Q: What is the target?

A: It is the nucleoside triphosphatase YtkD from Bacillaceae, and the binder is a nanobody. A structure prediction model supplies every structure and outcome here; none is measured.

Q: The target sequence is MYQFQDQNDCQVRLTFEEPGFVKNAKHIWVVCRYNGSWLLTRHKMRGLEFPGGKVEKGETLVDAAKREVREETGAEIEALHFIGQYEVKCGQSIMYKTIFFATISNVAKKTYYYETNGPVLLEELPAELSSQSEFSFIMKDQVLTYTMEQINKLQLI

The starting nanobody, numbered sequentially rather than by an antibody scheme, is QVQLVESGGGPVEAGGSLRLSCAASGRNISKYFIAWFRQAPGKEREFLSVLNWETGRTSIADSVKGRFTMSRDPAKITVYLQMNGLKPEDTAVYYCAAQRIAPSDSLTDEEDYDDWGQGTQVTVSS

A model of the two together, with the target as the first chain:
Amino acid sequence: MYQFQDQNDCQVRLTFEEPGFVKNAKHIWVVCRYNGSWLLTRHKMRGLEFPGGKVEKGETLVDAAKREVREETGAEIEALHFIGQYEVKCGQSIMYKTIFFATISNVAKKTYYYETNGPVLLEELPAELSSQSEFSFIMKDQVLTYTMEQINKLQLI
Amino acid sequence: QVQLVESGGGPVEAGGSLRLSCAASGRNISKYFIAWFRQAPGKEREFLSVLNWETGRTSIADSVKGRFTMSRDPAKITVYLQMNGLKPEDTAVYYCAAQRIAPSDSLTDEEDYDDWGQGTQVTVSS
Repeated sequence: MYQFQDQNDCQVRLTFEEPGFVKNAKHIWVVCRYNGSWLLTRHKMRGLEFPGGKVEKGETLVDAAKREVREETGAEIEALHFIGQYEVKCGQSIMYKTIFFATISNVAKKTYYYETNGPVLLEELPAELSSQSEFSFIMKDQVLTYTMEQINKLQLI
Repeated sequence: QVQLVESGGGPVEAGGSLRLSCAASGRNISKYFIAWFRQAPGKEREFLSVLNWETGRTSIADSVKGRFTMSRDPAKITVYLQMNGLKPEDTAVYYCAAQRIAPSDSLTDEEDYDDWGQGTQVTVSS
């Protein structure tokens, strides 16, 4: 269990135990790996980030992960692994995001990526993301740091 | 929590222009996305645009891209919606709304906005 603040002064709790804090988180976030590179999307308002979104009515968390990755990047998930879940508390508002790691089988070019400008492949992430204006605030707290440590611990890359 | 008050609506001829204002007040405005929505008679609310207060970055819905632009004045703590080339189908009540910045992936869903203004009527005549 980890606890810290994000860049918006919201309280964050992070666990790597399954199923996490809640069984049915309403949001997912997918750390994507394709051919030795990280697959991100360029969000129109937030910048570079791993894909994610809300779980829609009738979807499982897995369904939502596949749909959001396809919508925002054109990518097809080969394998999907539960990593953890984090709670974000901003005042009285609480949200839960389930973290997945995904290996990608292919990336198809699309003409429309909804709220994003499509996929971006990076061989490596910058060492100091918090100073990189092109990256989304989602990438700039310890959620990403601890998630990458867990992915390595699990030997998924 | 943010309080929002829209103004600048009214009648306008087709092809004309209007600038709507949304005066904001409350703590930590820099922690919010501010958005414009509209609701035409008999229709659901429609997302138009969103602004990150801290950075000034904006995104505009495809349906109004090229005609509408969003901006802010930090000194007046106000956001604007500049509407050009107005058409009769732009007739609606226009709402300003605020959402606290969080790692949510949706900026276009009205359900995610907790603070709303009362709206200002825009009526475009032919």

What is the site like?

A: It spans target strands, loops and a helix. At the start, binder F33, V50, R57, S59 and L107 gather around target M45. In CDR3, I101 and P103 lie against target F137, while D109 and D112 form salt bridges with target K54.

Q: Is R57K/E111D/D112E predicted to strengthen or weaken binding?

A: Predicted to strengthen it, so this becomes the running best. In CDR2, K57 keeps arginine's contact with target M45 and adds a hydrogen bond to the target K44 backbone. In CDR3, E112 retains the salt bridge to target K54, D109 loses its own, and previously unengaged position 111 just grazes that lysine. Binder L107 and T108 gain hydrogen bonds to target E115, which may also help.

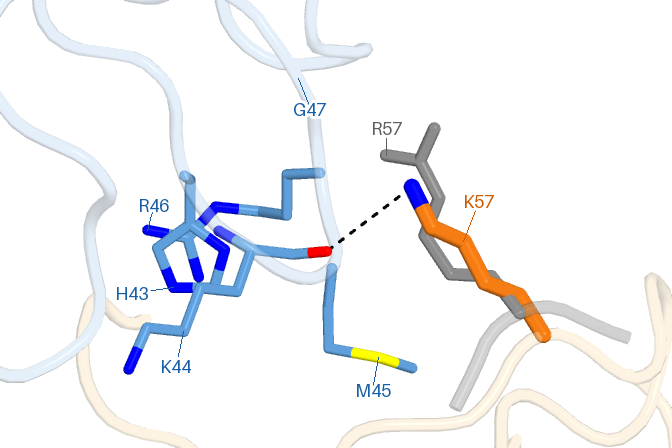
R57K near target K44, M45 and R46, with the old side chain gray, the new one orange and target residues blue. In every panel, a dashed line is a polar contact in that particular model; the text goes by what most predictions agree on, which may be fewer bonds.

Q: How would you characterise the impact of I101V/S104I/D105G on the bound state?

A: The modelled bound state is stabilised, and these CDR3 mutations carry forward. Where serine hardly reached the target, I104 nestles against target H27, W29, G52, G53 and I138. The backbones of I104 and G105 both hydrogen-bond to target R46, and binder K31 picks up target Q7 and F137. The hydrophobic packing plausibly outweighs losing D105's salt bridge to target K97 and I101's contacts with target N8 and F137.

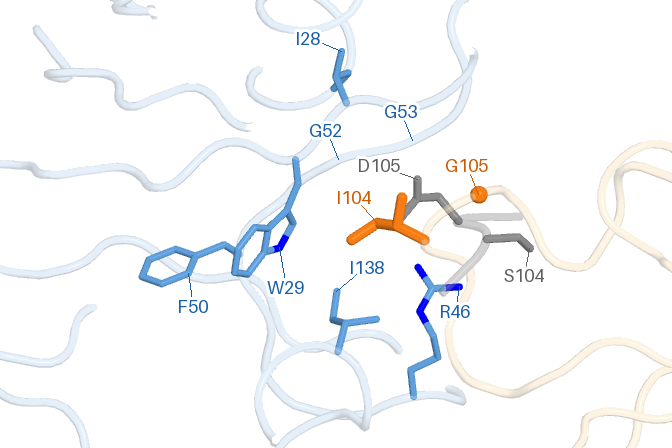
S104I and D105G near target W29, R46, G52, G53 and I138.

Q: Is binding preserved in the K57R/R100H/I104A/G105D variant?

A: No, predicted binding is greatly reduced. Alanine is too short to keep I104's packing, and R57 gives up the bond to the target K44 backbone. D105 adds contacts with target H27 and G53, apparently without compensating. H100 touches target C90 as arginine did.

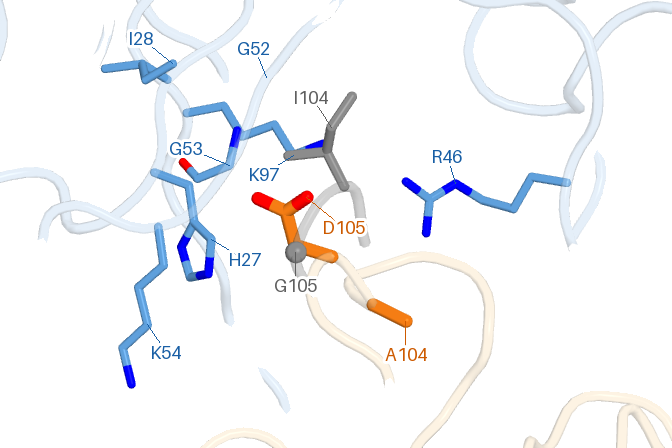
G105D and I104A near target H27, R46, G53 and K97.

Q: Is P103R/S106A/E112F bad news for binding?

A: Yes, very bad news in the prediction, which cannot place the binder reliably. Alanine cannot make S106's side-chain hydrogen bond to target E115, nor phenylalanine E112's to target H27. Arginine at 103 might also be repelled by nearby target R46 and K97, but that is conjecture.

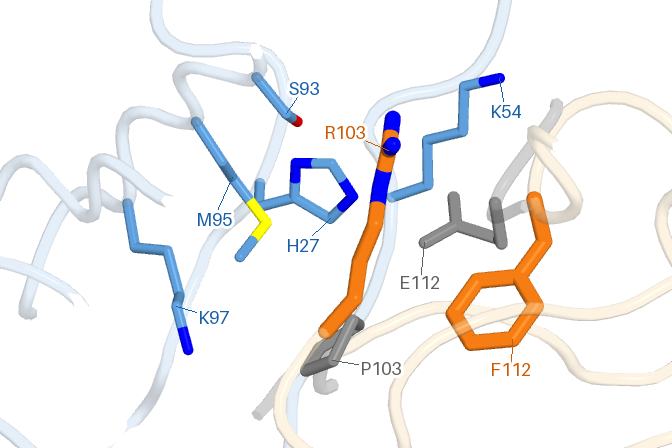
P103R and E112F with target H27, K54, M95 and K97.

Q: Does V50Y/T58S/A102L/D109E weaken or strengthen the association?

A: It is predicted to weaken it sharply, again with no trustworthy arrangement. In the running best, A102 rests on target F137 and its backbone bonds to target K97, so leucine may crowd a close fit. The other mutations alter light contacts with target M45 and a regained salt bridge to target K54, and could share the blame.

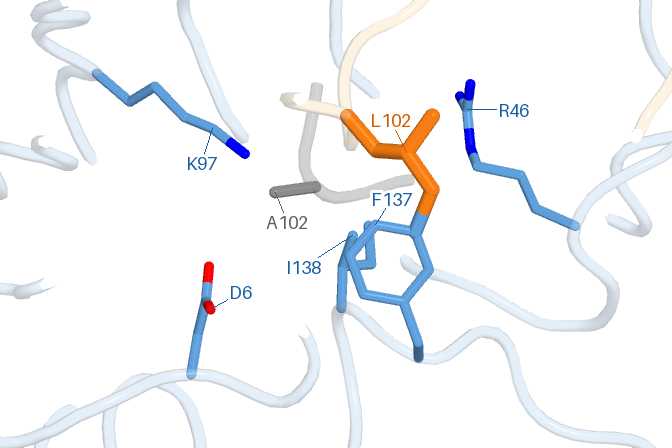
A102L near target K97, F137 and I138.

Q: Is R27M/S59E/R100H/D109T predicted to strengthen or weaken binding?

A: Predicted to weaken it considerably. Neutral T109 loses the salt bridge to target K54, and M27 in CDR1 drops arginine's faint contacts. E59 still touches target M45, but sets a charge against a greasy side chain. H100 adds target N8 to C90, while binder K31 leaves target Q7 and F137. No single cause stands out.

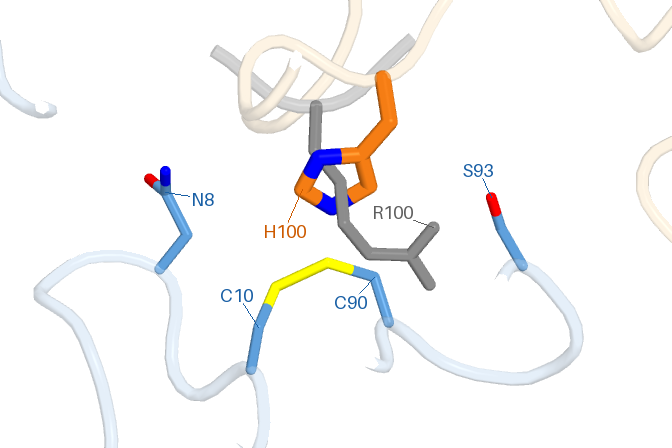
R100H near target N8, C10 and C90.

Q: What is the impact of A102V/G105P/D111G on the bound state?

A: The modelled bound state is destabilised. V102 touches target M95 instead of F137 and loses the backbone bond to target K97. G111 forfeits the salt bridge that D111 makes with target K54 in the running best. P105 keeps the bond to target R46 and adds packing, though its ring may constrain the loop.

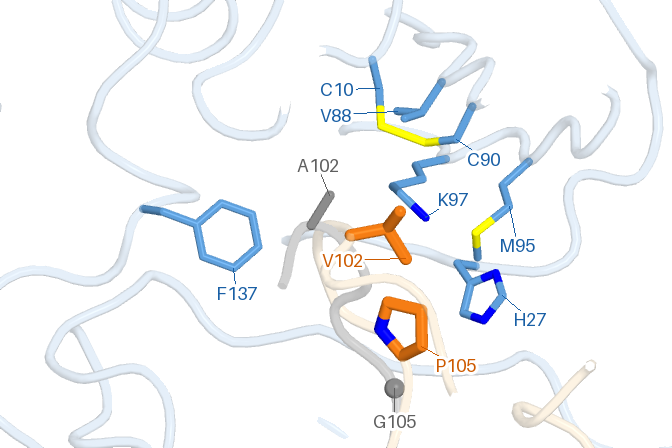
A102V and G105P near target H27, M95, K97 and F137.

Q: Is binding preserved in K31R/K57R/P103L/I104A?

A: No, it is predicted to fall, and the binder shifts. R31 trades target Q7 and F137 for a salt bridge with target D9. L103 reaches target V88, C90, S93 and M95, which proline did not. However, A104 sheds isoleucine's packing and R57 loses the bond to target K44, losses shared with the earlier variant carrying both mutations.

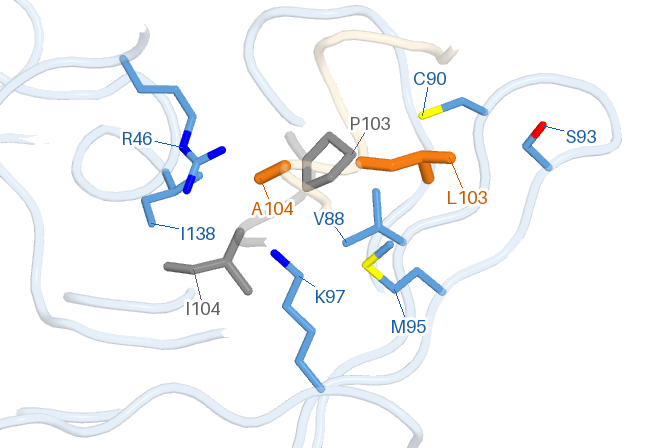
I104A and P103L near target R46, V88, C90 and M95.

Q: Is T58L/R100I/S106K bad news for binding?

A: Neither good nor bad in the prediction, so the running best stands. L58 only brushes target M45, as threonine did, and I100 keeps the contact with target C90. K106 lies against target E115 without serine's hydrogen bond, suggesting that this bond and the charge at 100 are dispensable here.

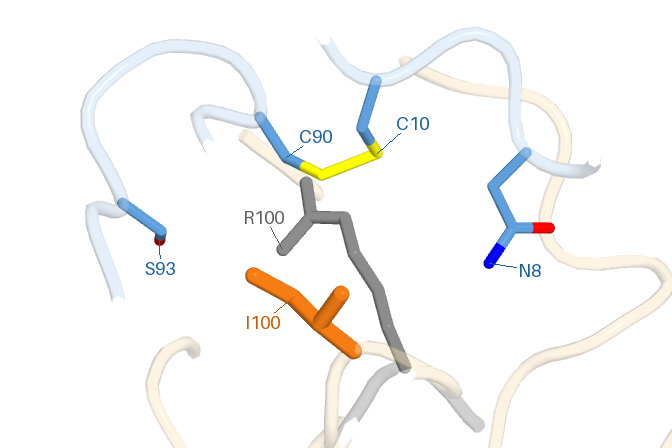
R100I near target N8, C90 and S93.

Q: Does F33Q/L51Y/A102V weaken or strengthen the association?

A: The computed association is much weaker. In CDR1, F33 lay against target M45 and R46, whereas polar glutamine scarcely reaches M45. Position 51 remains peripheral. V102 again exchanges target F137 and the K97 bond for M95. Losing the aromatic ring and disturbing CDR3 probably both matter.

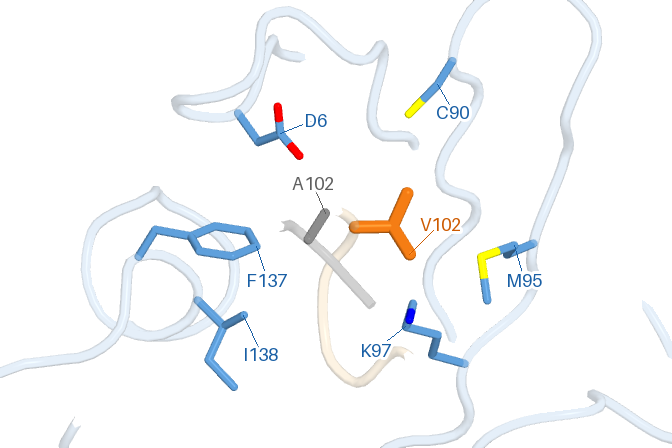
A102V near target M95, K97 and F137.

Q: Is A102L/G105D/S106T predicted to strengthen or weaken binding?

A: Predicted to weaken it markedly. L102 moves to target C90, giving up target F137 and the K97 bond. D105 keeps only the backbone bond to target R46 that glycine already made, and T106 loses the hydrogen bond to target E115. The added bulk may displace the loop.

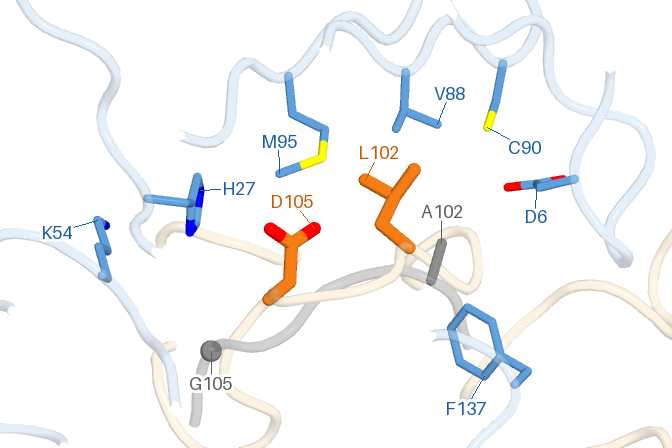
G105D and A102L with target H27, V88, C90 and F137.

Q: How does K57G/R100Q/A102L affect the bound state?

A: It is strongly destabilised in the model, with no dependable placement. Glycine removes the side chain that met target K44 and M45, and Q100 alters the contact with target C90. A102L is common to three badly faring variants, which makes it suspect, although it never appears alone.

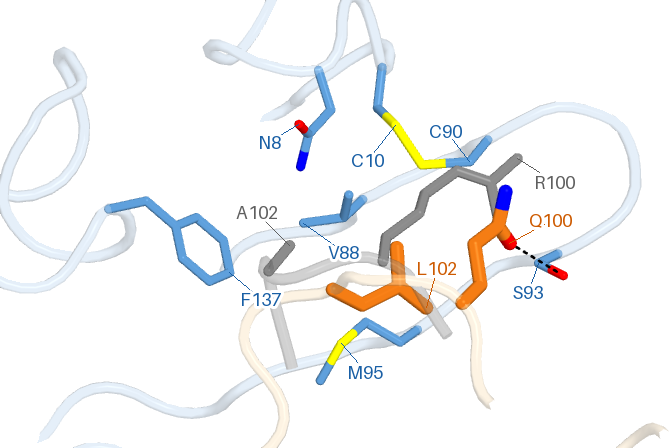
A102L and R100Q near target N8, C90, M95 and F137.

Q: Is binding preserved in P103Y/I104E/S106N/E112Q?

A: No, predicted binding drops steeply and the binder repositions. E104 forms a salt bridge with target K97 but abandons target H27, W29, G52 and G53. Q112 loses the bond to target H27. Y103 hydrogen-bonds to target S93 and N106 to target E115, yet these polar contacts seem a poor substitute for isoleucine's packing.

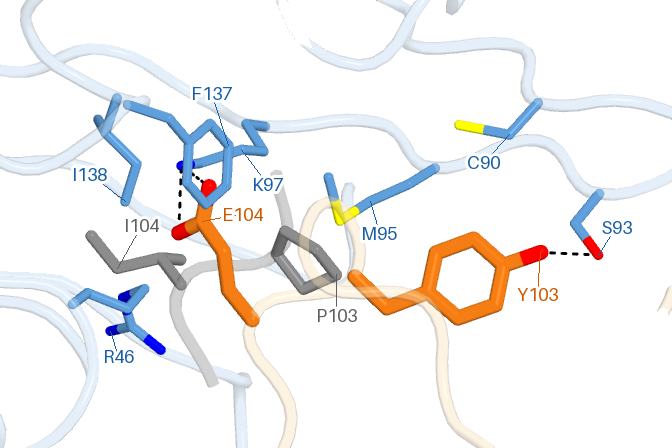
I104E and P103Y near target S93, K97, F137 and I138.

Q: Is N52R/R100H/P103L/T108G bad news for binding?

A: No, the prediction is good news, and this becomes the running best. The binder shifts, and L103 settles on target V88, C90 and S93, a largely nonpolar strand surface suited to leucine. H100 adds target N8, G108's backbone bonds to target E115, and R52 keeps asparagine's bond to the target M45 backbone. Binder K31 leaves target Q7 and F137, and I104's packing loosens. Both P103L and R100H also occur in poorer variants, so the gain appears to depend on the combination.

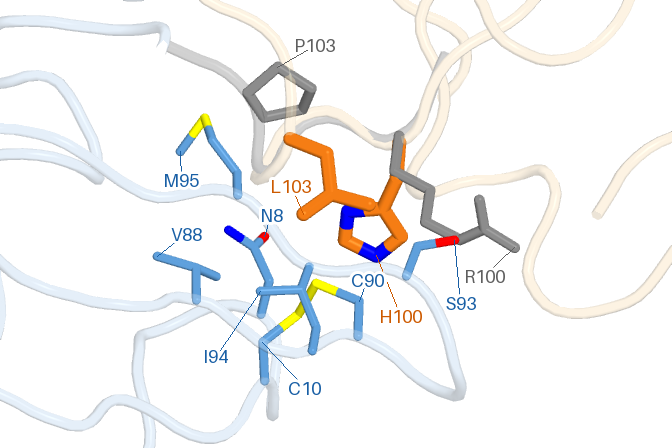
P103L and R100H near target N8, V88, C90 and S93, with the old binder laid onto the new pose.

Q: Does F33Y/R52N/V101I weaken or strengthen the association?

A: Neither, by prediction, and the running best stays. Y33 preserves aromatic contact with target M45, N52 lacks arginine's bond to that residue's backbone, and I101 touches target N8 instead of F137. These conservative or reverting mutations seem tolerated together.

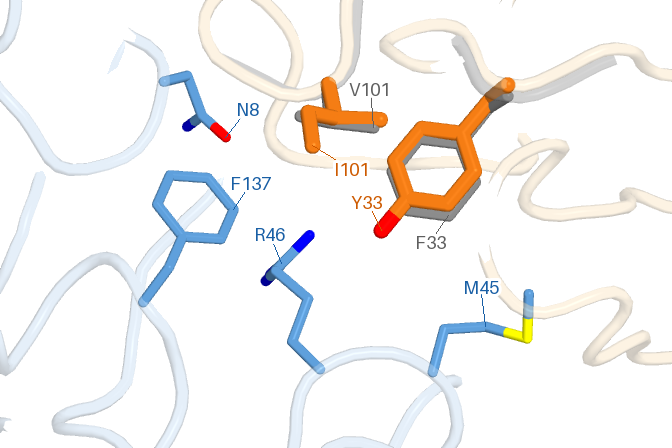
F33Y and V101I with target N8, M45, R46 and F137.

Q: Is R52T/A102Y/G105Q predicted to strengthen or weaken binding?

A: Predicted to weaken it. T52 loses the bond to target M45, but so did N52 without evident cost. Y102 extends beyond alanine's target N8 contact to D6, C10, V88 and F137, and Q105 adds hydrogen bonds to target G52 and K97. These richer contacts do not explain the decline; loop strain is one possibility.

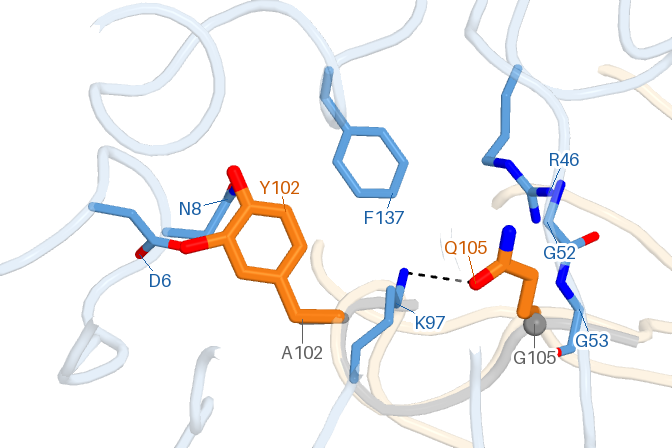
A102Y and G105Q near target D6, N8, G52, K97 and F137.

Q: How would you characterise the impact of H100Y/A102W/I104H/G108K?

A: The modelled bound state is destabilised. W102 spreads over target C10, V88, C90, M95 and F137, while binder L103 loses V88 and C90, as though displaced. H104 gains hydrogen bonds around target E49 and G52, but Y100 loses target N8 and K108 loses the backbone bond to target E115.

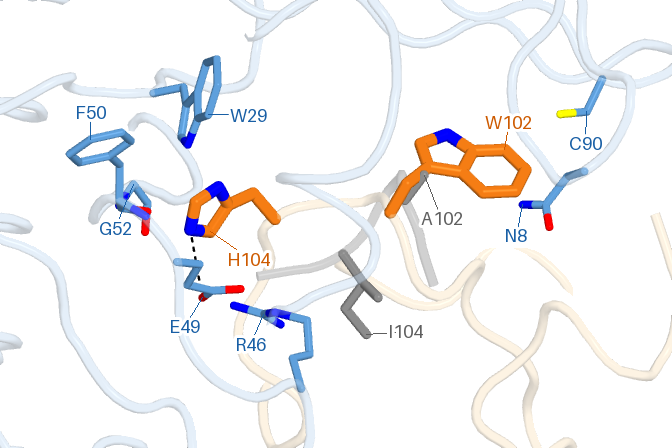
I104H and A102W near target W29, E49, G52 and C90, with the old binder laid onto the new pose.

Q: Is binding preserved in H100V/A102F/S106E?

A: No, predicted binding is far lower, and the binder moves. F102 takes up target V88, M95, F137 and I138, and binder L103 again loses V88 and C90, suggesting competition for that surface. V100 loses target C90. E106 gives up serine's bond to the target K54 backbone and sits against target E115, where like charges may repel.

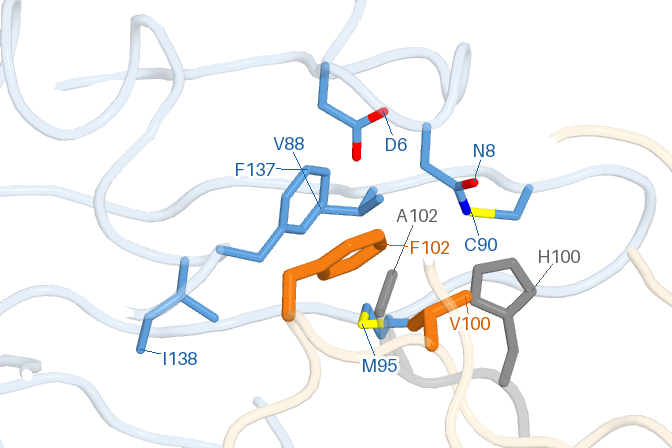
A102F and H100V near target N8, V88, C90 and F137.

Q: Which design is best overall?

A: The one combining R57K/E111D/D112E, I101V/S104I/D105G and N52R/R100H/P103L/T108G. It has a confidently modelled interface and is predicted to bind far better than the start.

Its sequence is QVQLVESGGGPVEAGGSLRLSCAASGRNISKYFIAWFRQAPGKEREFLSVLRWETGKTSIADSVKGRFTMSRDPAKITVYLQMNGLKPEDTAVYYCAAQHVALIGSLGDEDEYDDWGQGTQVTVSS

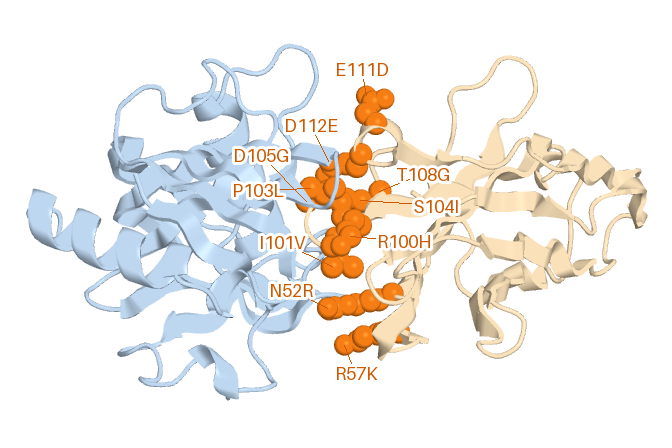
The final complex, with the target pale blue, the binder pale orange and side chains that differ from the start as orange spheres.

Q: What does this target want from a binder?

A: Mutations always come in groups, so each preference is an inference. Around target M45, the predictions favor an aromatic residue at binder position 33, supported by V50 and L107, with K57 bonding to the target K44 backbone.

In CDR3, they favor a small A102 followed by hydrophobic L103 and I104, with the leucine on target V88 and C90. Glycines at 105 and 108 offer backbone bonds to target R46 and E115, and acidic E112 suits target H27 and K54. Positions 52, 100 and 101 appear more forgiving.

The predictions disfavor enlarging 102, replacing I104 with a small or polar residue, and adding a side chain at 105. Every variant doing so fares worse than its running best, even when it makes more contacts.